The starting design is an antibody Fv that sits mainly against two helical stretches of its target, mitochondrial glutaredoxin-2 from Hexacorallia. The heavy chain (HC) supplies most of the interface, with the light chain (LC) at the edge.

Target sequence: MAAARAALSFVEKAIKSHNVVVFSKTTCPFCIMAKQTLSEAGIQKMQVYEIETREDGADIQEALKSLTGRSTVPNVFIKGTSIGGGSETAELYQSGRLTEMLQEQGIIK

Starting design: VH: QVQLQESGPGLVKPSQTLSLTCSFSGFSLDDVDYGLGWIRQPSGKGLEWLAHITSYGFTNYNPSLKSRLTISKDTSKNQVSLKITSVTAADTAVYFCARRDIVSQSLDSWGQGTLVTVSS VL: DIQMTQSTSSLSASVGDRVTITCRASQSIGIDLNWYQQKPGKAVKLLIYWASKLESGVPSRFSGSGSGTDYTLTISSLQQEDFATYFCQQTRNMPYTFGQGTKLEIK

Structure prediction before any mutation:
Amino acid sequence: MAAARAALSFVEKAIKSHNVVVFSKTTCPFCIMAKQTLSEAGIQKMQVYEIETREDGADIQEALKSLTGRSTVPNVFIKGTSIGGGSETAELYQSGRLTEMLQEQGIIK
Amino acid sequence: QVQLQESGPGLVKPSQTLSLTCSFSGFSLDDVDYGLGWIRQPSGKGLEWLAHITSYGFTNYNPSLKSRLTISKDTSKNQVSLKITSVTAADTAVYFCARRDIVSQSLDSWGQGTLVTVSS
Amino acid sequence: DIQMTQSTSSLSASVGDRVTITCRASQSIGIDLNWYQQKPGKAVKLLIYWASKLESGVPSRFSGSGSGTDYTLTISSLQQEDFATYFCQQTRNMPYTFGQGTKLEIK
């Protein structure tokens, strides 16, 4: 219980403190693609948490599932809102919608 | 002391939109630890999960009803609403709202329920 | 969808009895299982979460066990106030389905 509560608090602080947050695993191909897509969309600063390198990584993944309904990585947040994983990020970019969202939120020009 | 109370129309005609409101006190949906869910129980039948919403507005819907459901919150009023479009007799049930503990995924405090009847 | 089966719909017992109510999942749900109590005219009450963890304020005569697909709720010494219907619920995958309920009747 205490570790699970701490992980939820960590996730909350992370998504409140940064415009773009990616919960990731270092060798996950979709995670690599999501980070590249966000960079190509013009994002210069993103906070990345490589959860498999963390002692609390499993607790973070469970907190993300409970909070968002998504148990997989990557899990991408823009201004506290989950936009989904790698597939959703790529779809938003290819349609032009990601760029529009980032411009509307003042994250890119 | 956590309290939740459902309010709804009582009677709705087929094809109309059913709107429900959950008013609560003793916690806030600004708190990431909590969300709110809707559950229904047709007469003499089991419980069916409908939807939930979290402090950051993340929503999940029962896939069998997803196209007809909308859950939303007004955190400043301590209220959550549920809309069900295109109702039929199958939507007749007692409707409950309940606080969801995000960590355990349990429904740890429930309202008393409100009966909604769909009838011509 | 994960189906939750409570094979016993109604169970009779006397005050003081040990009562066991069972719940089976159609596929593995780990510990993602809750138990609820429903009494006529009262709000539904959470008893057990994560299959075996007792909710705060719930009497210690209630306990839960199981993992995987088979789960039990046990009342170690039945009290008059335990007359109710008991539901399990899985929270592993959407939709978060409930068992059909077991009505506990006091002889």

Numbering runs sequentially along each chain, and binder residues carry an HC or LC label. HC V32, I102 and V103 gather around target L8, while HC D33 and D101 form salt bridges with target R5. HC F58 lies against target L67 and F77, and HC R100 hydrogen-bonds to the backbone of target S66.

Every structure and effect here comes from a prediction model and its interface score, not from measurement. Each design is made from the running best, and its changes carry forward only if it ranks higher.

## Design 1

What do HC Y56->A and HC F58->W do in CDR-H2?

Result: Computed binding goes down sharply. HC Y56 originally rests on target E12, I15 and K16, and HC F58 on target L67, T68, F77 and S82. One ring is removed and the other enlarged, but the variant has no reliable pose to show which matters more.

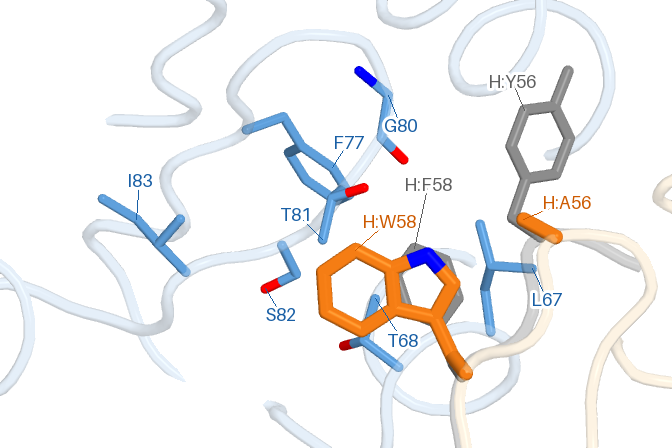
HC F58->W and Y56->A overlaid on the earlier pose near target L67, F77 and S82, with old side chains gray, new ones orange and target residues blue. Dashes in these pictures mark polar contacts in a single prediction; some don't hold up in repeat predictions, and the text doesn't count them.

## Design 2

How does HC D30->G in CDR-H1 fare with HC R100->K and HC I102->L in CDR-H3?

Result: This is a far poorer predicted binder. In the start, HC D30 only grazes target E12, but HC R100 and I102 both hydrogen-bond to target S66, and the isoleucine also meets target L8 and L67. Even conservative swaps may disturb that fit, though the new contacts are too uncertain to read.

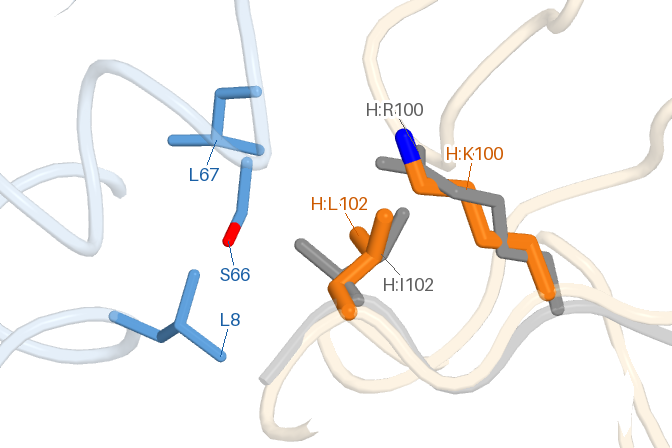
HC I102->L and R100->K beside target L8, S66 and L67.

## Design 3

What about HC Y56->F and HC F58->W, plus LC T91->Q in CDR-L3?

Result: The design is far inferior by the score, and cannot be placed with confidence. LC T91 had only brushed target K65. Both HC positions stay aromatic, so keeping rings over target I15 and F77 is not enough in this combination.

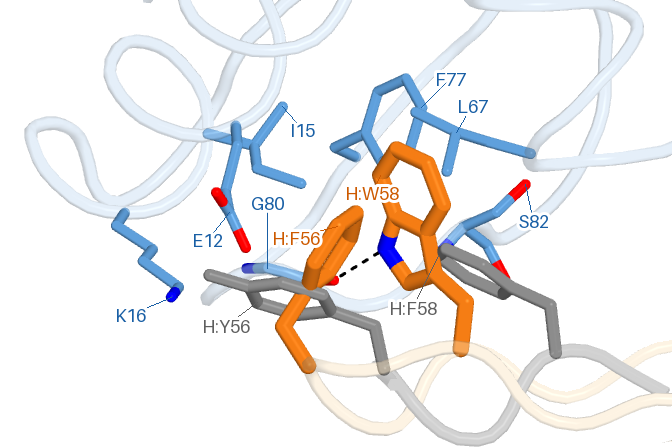
HC F58->W and Y56->F among target E12, I15, K16, L67 and F77.

## Design 4

What happens with HC F58->N, the framework change LC Y49->W, and LC R92->W in CDR-L3?

Result: Computed binding falls steeply. A small polar amide replaces the ring on target L67 and F77, while tryptophans replace the residues beside target M1 and K65. Lost hydrophobic contact is a plausible cause, but there is no dependable pose to check.

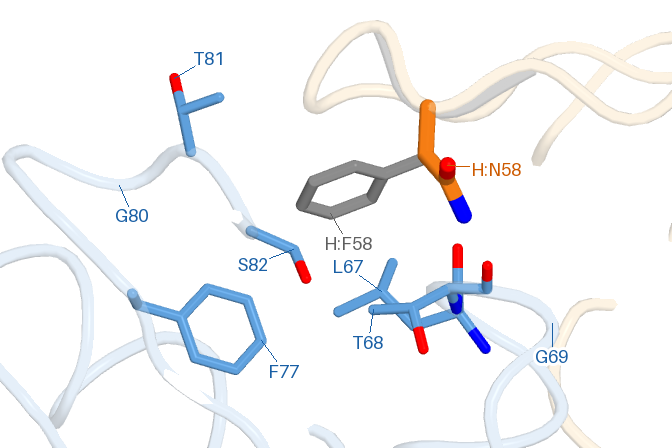
HC F58->N superimposed on the earlier pose, near target L67, T68, F77 and S82.

## Design 5

What does HC V103->E do alone in CDR-H3?

Result: It makes a much poorer predicted binder. The valine nestles against A4, R5 and L8 on a target helix. Glutamate might seem a partner for that arginine, but no convincing pose emerges. The likely problem is burying a charge against alanine and leucine.

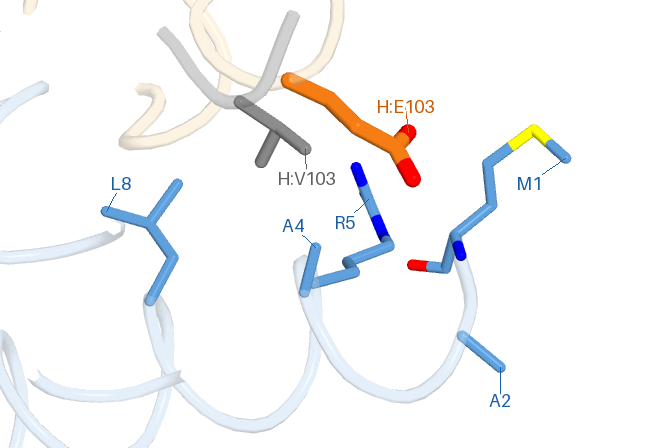
HC V103->E next to target A4, R5 and L8.

## Design 6

How do HC D33->G, HC Y56->S and HC N60->Y work together?

Result: By the score, they are far inferior. Glycine removes a salt bridge to target R5, serine gives up the ring along target E12, I15 and K16, and tyrosine adds bulk where HC N60 skimmed target T68 and G69. Where the variant sits is unresolved.

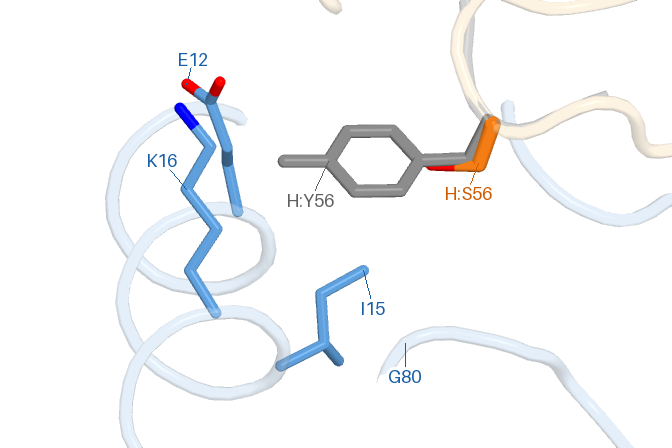
HC Y56->S laid over the earlier pose, beside target E12, I15 and K16.

## Design 7

What follows from HC R100->S, LC Y49->D and LC R92->L?

Result: Computed binding drops a long way, leaving no trustworthy pose. The original residues meet target S66, M1 and K65, respectively. Serine probably cannot match arginine's reach to the target backbone, and aspartate is an unlikely partner for methionine, but the effects cannot be separated.

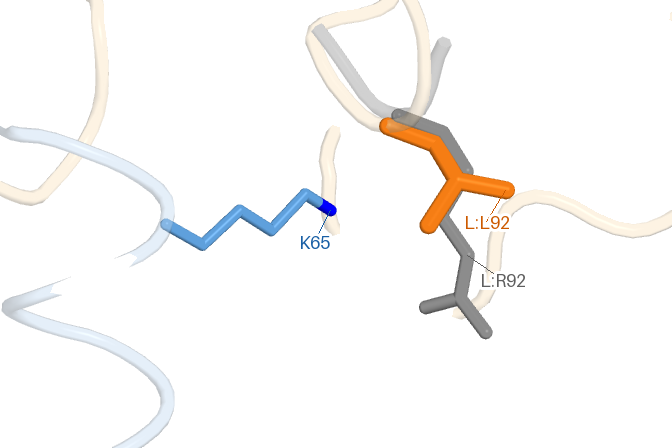
LC R92->L by target K65, overlaid on the earlier pose.

## Design 8

What difference does HC F58->Y make by itself?

Result: The design is a far poorer predicted binder. Tyrosine adds just a hydroxyl to the ring lying on target L67, T68, F77 and S82. Its placement is uncertain, but the loss suggests that this patch lacks either room or a hydrogen-bond partner for a polar tip.

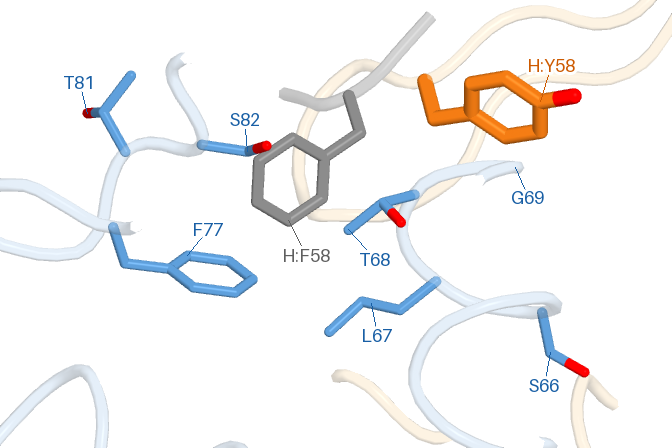
HC F58->Y with target L67, T68, F77 and S82.

## Design 9

How does HC V32->Q in CDR-H1 pair with HC D101->S in CDR-H3?

Result: Computed binding goes far down. The valine on target L8 and E12 becomes longer and polar, and the aspartate paired with target R5 loses its charge. Either could be costly, and the model offers no firm arrangement for the replacements.

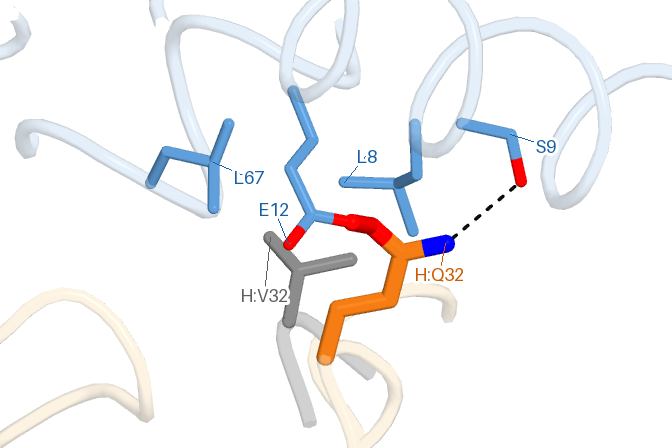
HC V32->Q near target L8, S9, E12 and L67.

## Design 10

What comes of HC D33->W, HC T54->S and LC Y49->F?

Result: This combination is greatly inferior by the score. A bulky neutral ring replaces an acid facing target R5, the threonine on target L67 loses a methyl, and the tyrosine on target M1 loses its hydroxyl. The first is chemically the most drastic, though no clear pose confirms it as the cause.

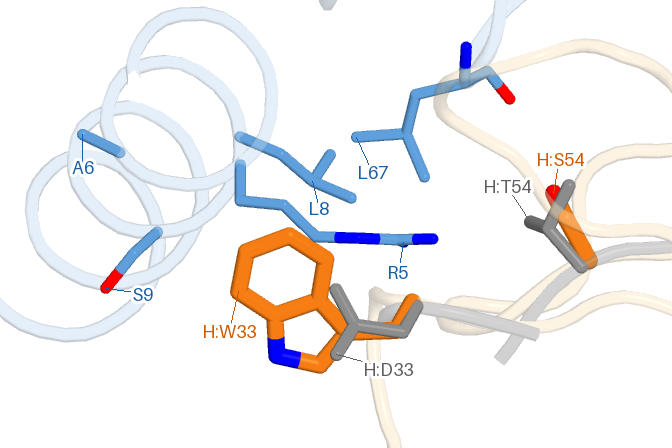
HC D33->W and T54->S superimposed on the earlier pose, near target R5, L8 and L67.

## Design 11

And HC D33->G on its own?

Result: Computed binding falls heavily, and the pose becomes unreliable. Glycine cannot form the salt bridge to target R5 and may also loosen CDR-H1. HC D101 is still present, so it apparently cannot make up for the missing aspartate.

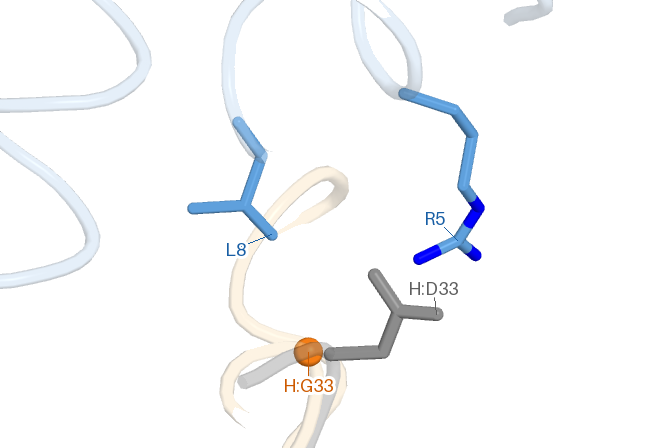
HC D33->G laid over the earlier pose, with target R5 and L8.

## Design 12

What do HC Q105->L in CDR-H3 and LC Y49->W do together?

Result: They give a much poorer predicted binder, so the start remains the running best. Glutamine lay against target S66, and tyrosine against target M1. Leucine may suit its polar surroundings badly, or tryptophan may crowd the edge; the uncertain pose leaves both open.

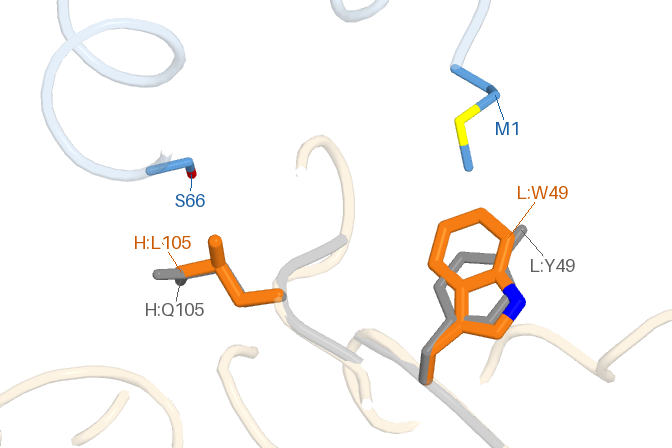
HC Q105->L and LC Y49->W overlaid on the earlier pose, with target S66 and M1.

## Design 13

What does HC Q105->R do alone?

Result: Computed binding goes up, and this becomes the running best. Where glutamine simply leaned on target S66, arginine hydrogen-bonds to it, forms a salt bridge with target E62 and bonds to that residue's backbone. It also lies along target K65.

The new bonds appear to outweigh the like charges now close together: HC R105 with target K65, and LC D32 with target E62.

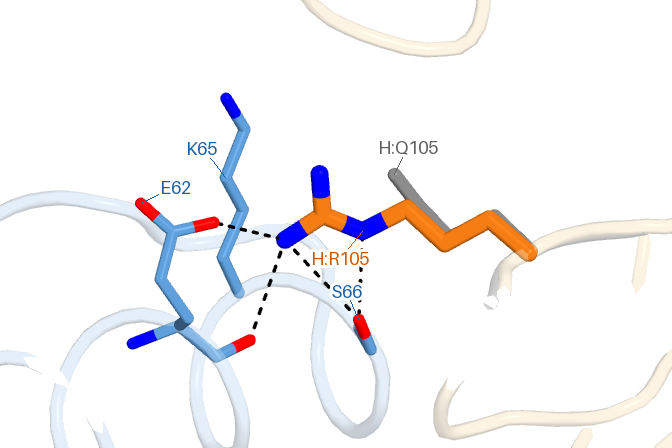
HC Q105->R among target E62, K65 and S66.

## Design 14

With HC R105 in place, what is the effect of HC L36->V and LC R92->D?

Result: The design is superior by the score, and both changes carry forward. LC R92 had been pairing with target E62 while sitting near the like charge of target K65. Aspartate keeps the backbone hydrogen bond to that lysine and turns repulsion into a salt bridge. The close approach of LC D32 to target E62 also disappears.

HC position 36 has no steady target contact before or after. The charge reversal is thus the likelier explanation, although it is not tested alone.

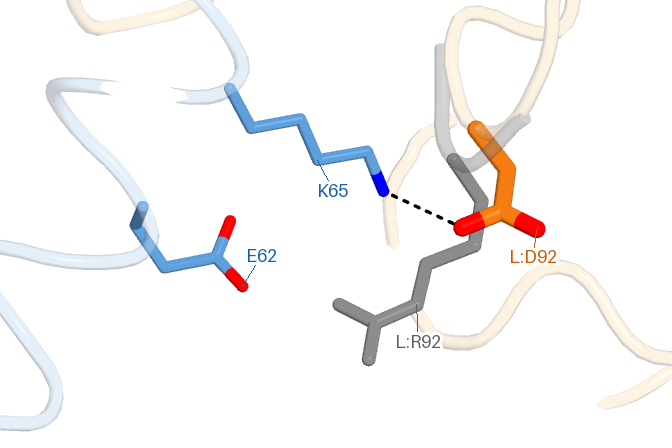
LC R92->D beside target E62 and K65.

## Design 15

How does LC W50->L fare in CDR-L2?

Result: Computed binding goes down, so tryptophan stays. Its broad ring rests on target M1, which leucine fails to hold. LC Y49 also loses target M1, and HC N60 loses a hydrogen bond to the backbone of target T68. Contact gained between HC I102 and target L67 apparently does not compensate.

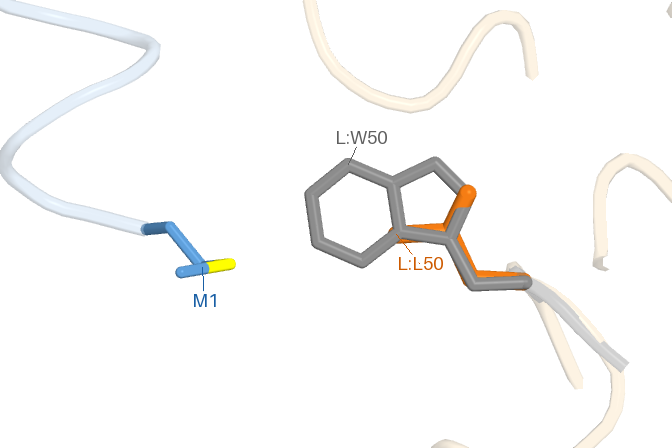
LC W50->L next to target M1.

## Design 16

What happens with HC Y56->L, HC I102->M and HC S104->T?

Result: This is a better predicted binder and the new running best. HC L56 keeps contact with target E12 and reaches target L67, giving up the tyrosine's hydrogen bond to that glutamate and its contact with target I15 and K16. HC M102 retains the isoleucine's hold on target L8 and S66 and adds target L67. HC T104 just grazes target M1, where serine had no steady contact.

Elsewhere, LC D32 gains a salt bridge to target K65, HC D33 and R105 settle against target R5 and S66 respectively, and HC F58 leaves target T68. Fuller hydrophobic cover of target L67 may explain the gain, but no single change can take the credit.

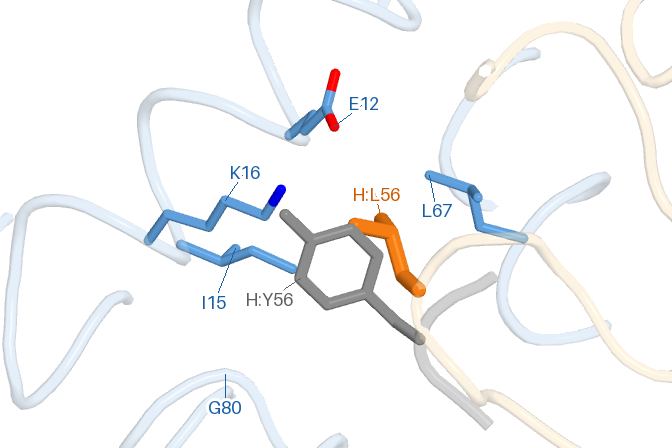
HC Y56->L with target E12, I15, K16 and L67.

## Design 17

What about HC F58->W together with HC R105->Y?

Result: The pair is inferior by the score and is not kept. Tryptophan stays on target L67 but exchanges target I15, F77, G80 and T81 for T68 and S82. Tyrosine still touches target S66, but offers target E62 a hydrogen bond in place of a salt bridge.

LC D32 and D92 also lose their salt bridges to target K65. Poorer hydrophobic fit and lost charge pairing may both contribute.

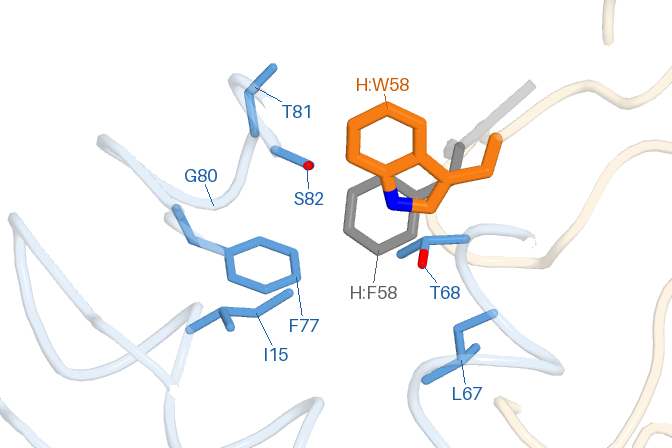
HC F58->W among target I15, L67, T68, F77 and S82.

## What the predictions favor

Design 16 is the overall best and a far better predicted binder than the start, with a confidently modelled interface. It carries HC L36->V, Y56->L, I102->M, S104->T and Q105->R, plus LC R92->D.

Final design: VH: QVQLQESGPGLVKPSQTLSLTCSFSGFSLDDVDYGVGWIRQPSGKGLEWLAHITSLGFTNYNPSLKSRLTISKDTSKNQVSLKITSVTAADTAVYFCARRDMVTRSLDSWGQGTLVTVSS VL: DIQMTQSTSSLSASVGDRVTITCRASQSIGIDLNWYQQKPGKAVKLLIYWASKLESGVPSRFSGSGSGTDYTLTISSLQQEDFATYFCQQTDNMPYTFGQGTKLEIK

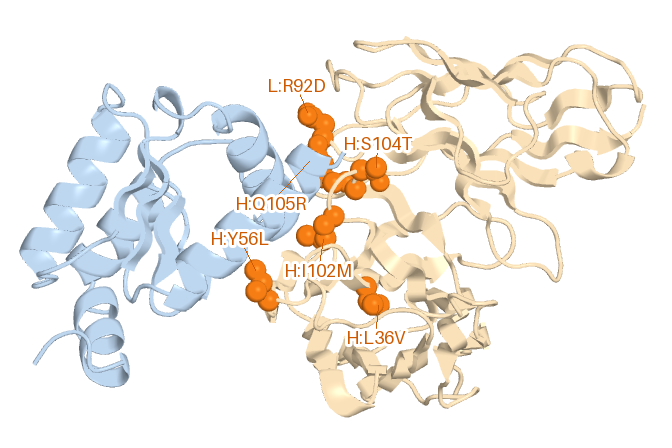
The whole final complex, with the target pale blue, the binder pale orange and side chains that differ from the start as orange spheres.

The predictions favor a hydrophobic center over target L8, L67 and F77. That means phenylalanine at HC 58, small nonpolar side chains at HC 32 and 103, and aliphatic ones such as leucine and methionine at HC 56 and 102, although these last two improve the score only as part of a group. At the edge, a broad ring at LC 50 covers target M1.

Around that center, they favor matched charges: aspartates at HC 33 and 101 for target R5, arginine at HC 105 for target E62, and aspartates at LC 32 and 92 for target K65. HC R100 and N60 add hydrogen bonds to the target backbone at S66 and T68.

The single changes give the clearest warnings. For computed binding, avoid adding a hydroxyl to HC F58, putting an acid at HC 103, stripping the side chain from HC D33 or shrinking LC W50 to leucine.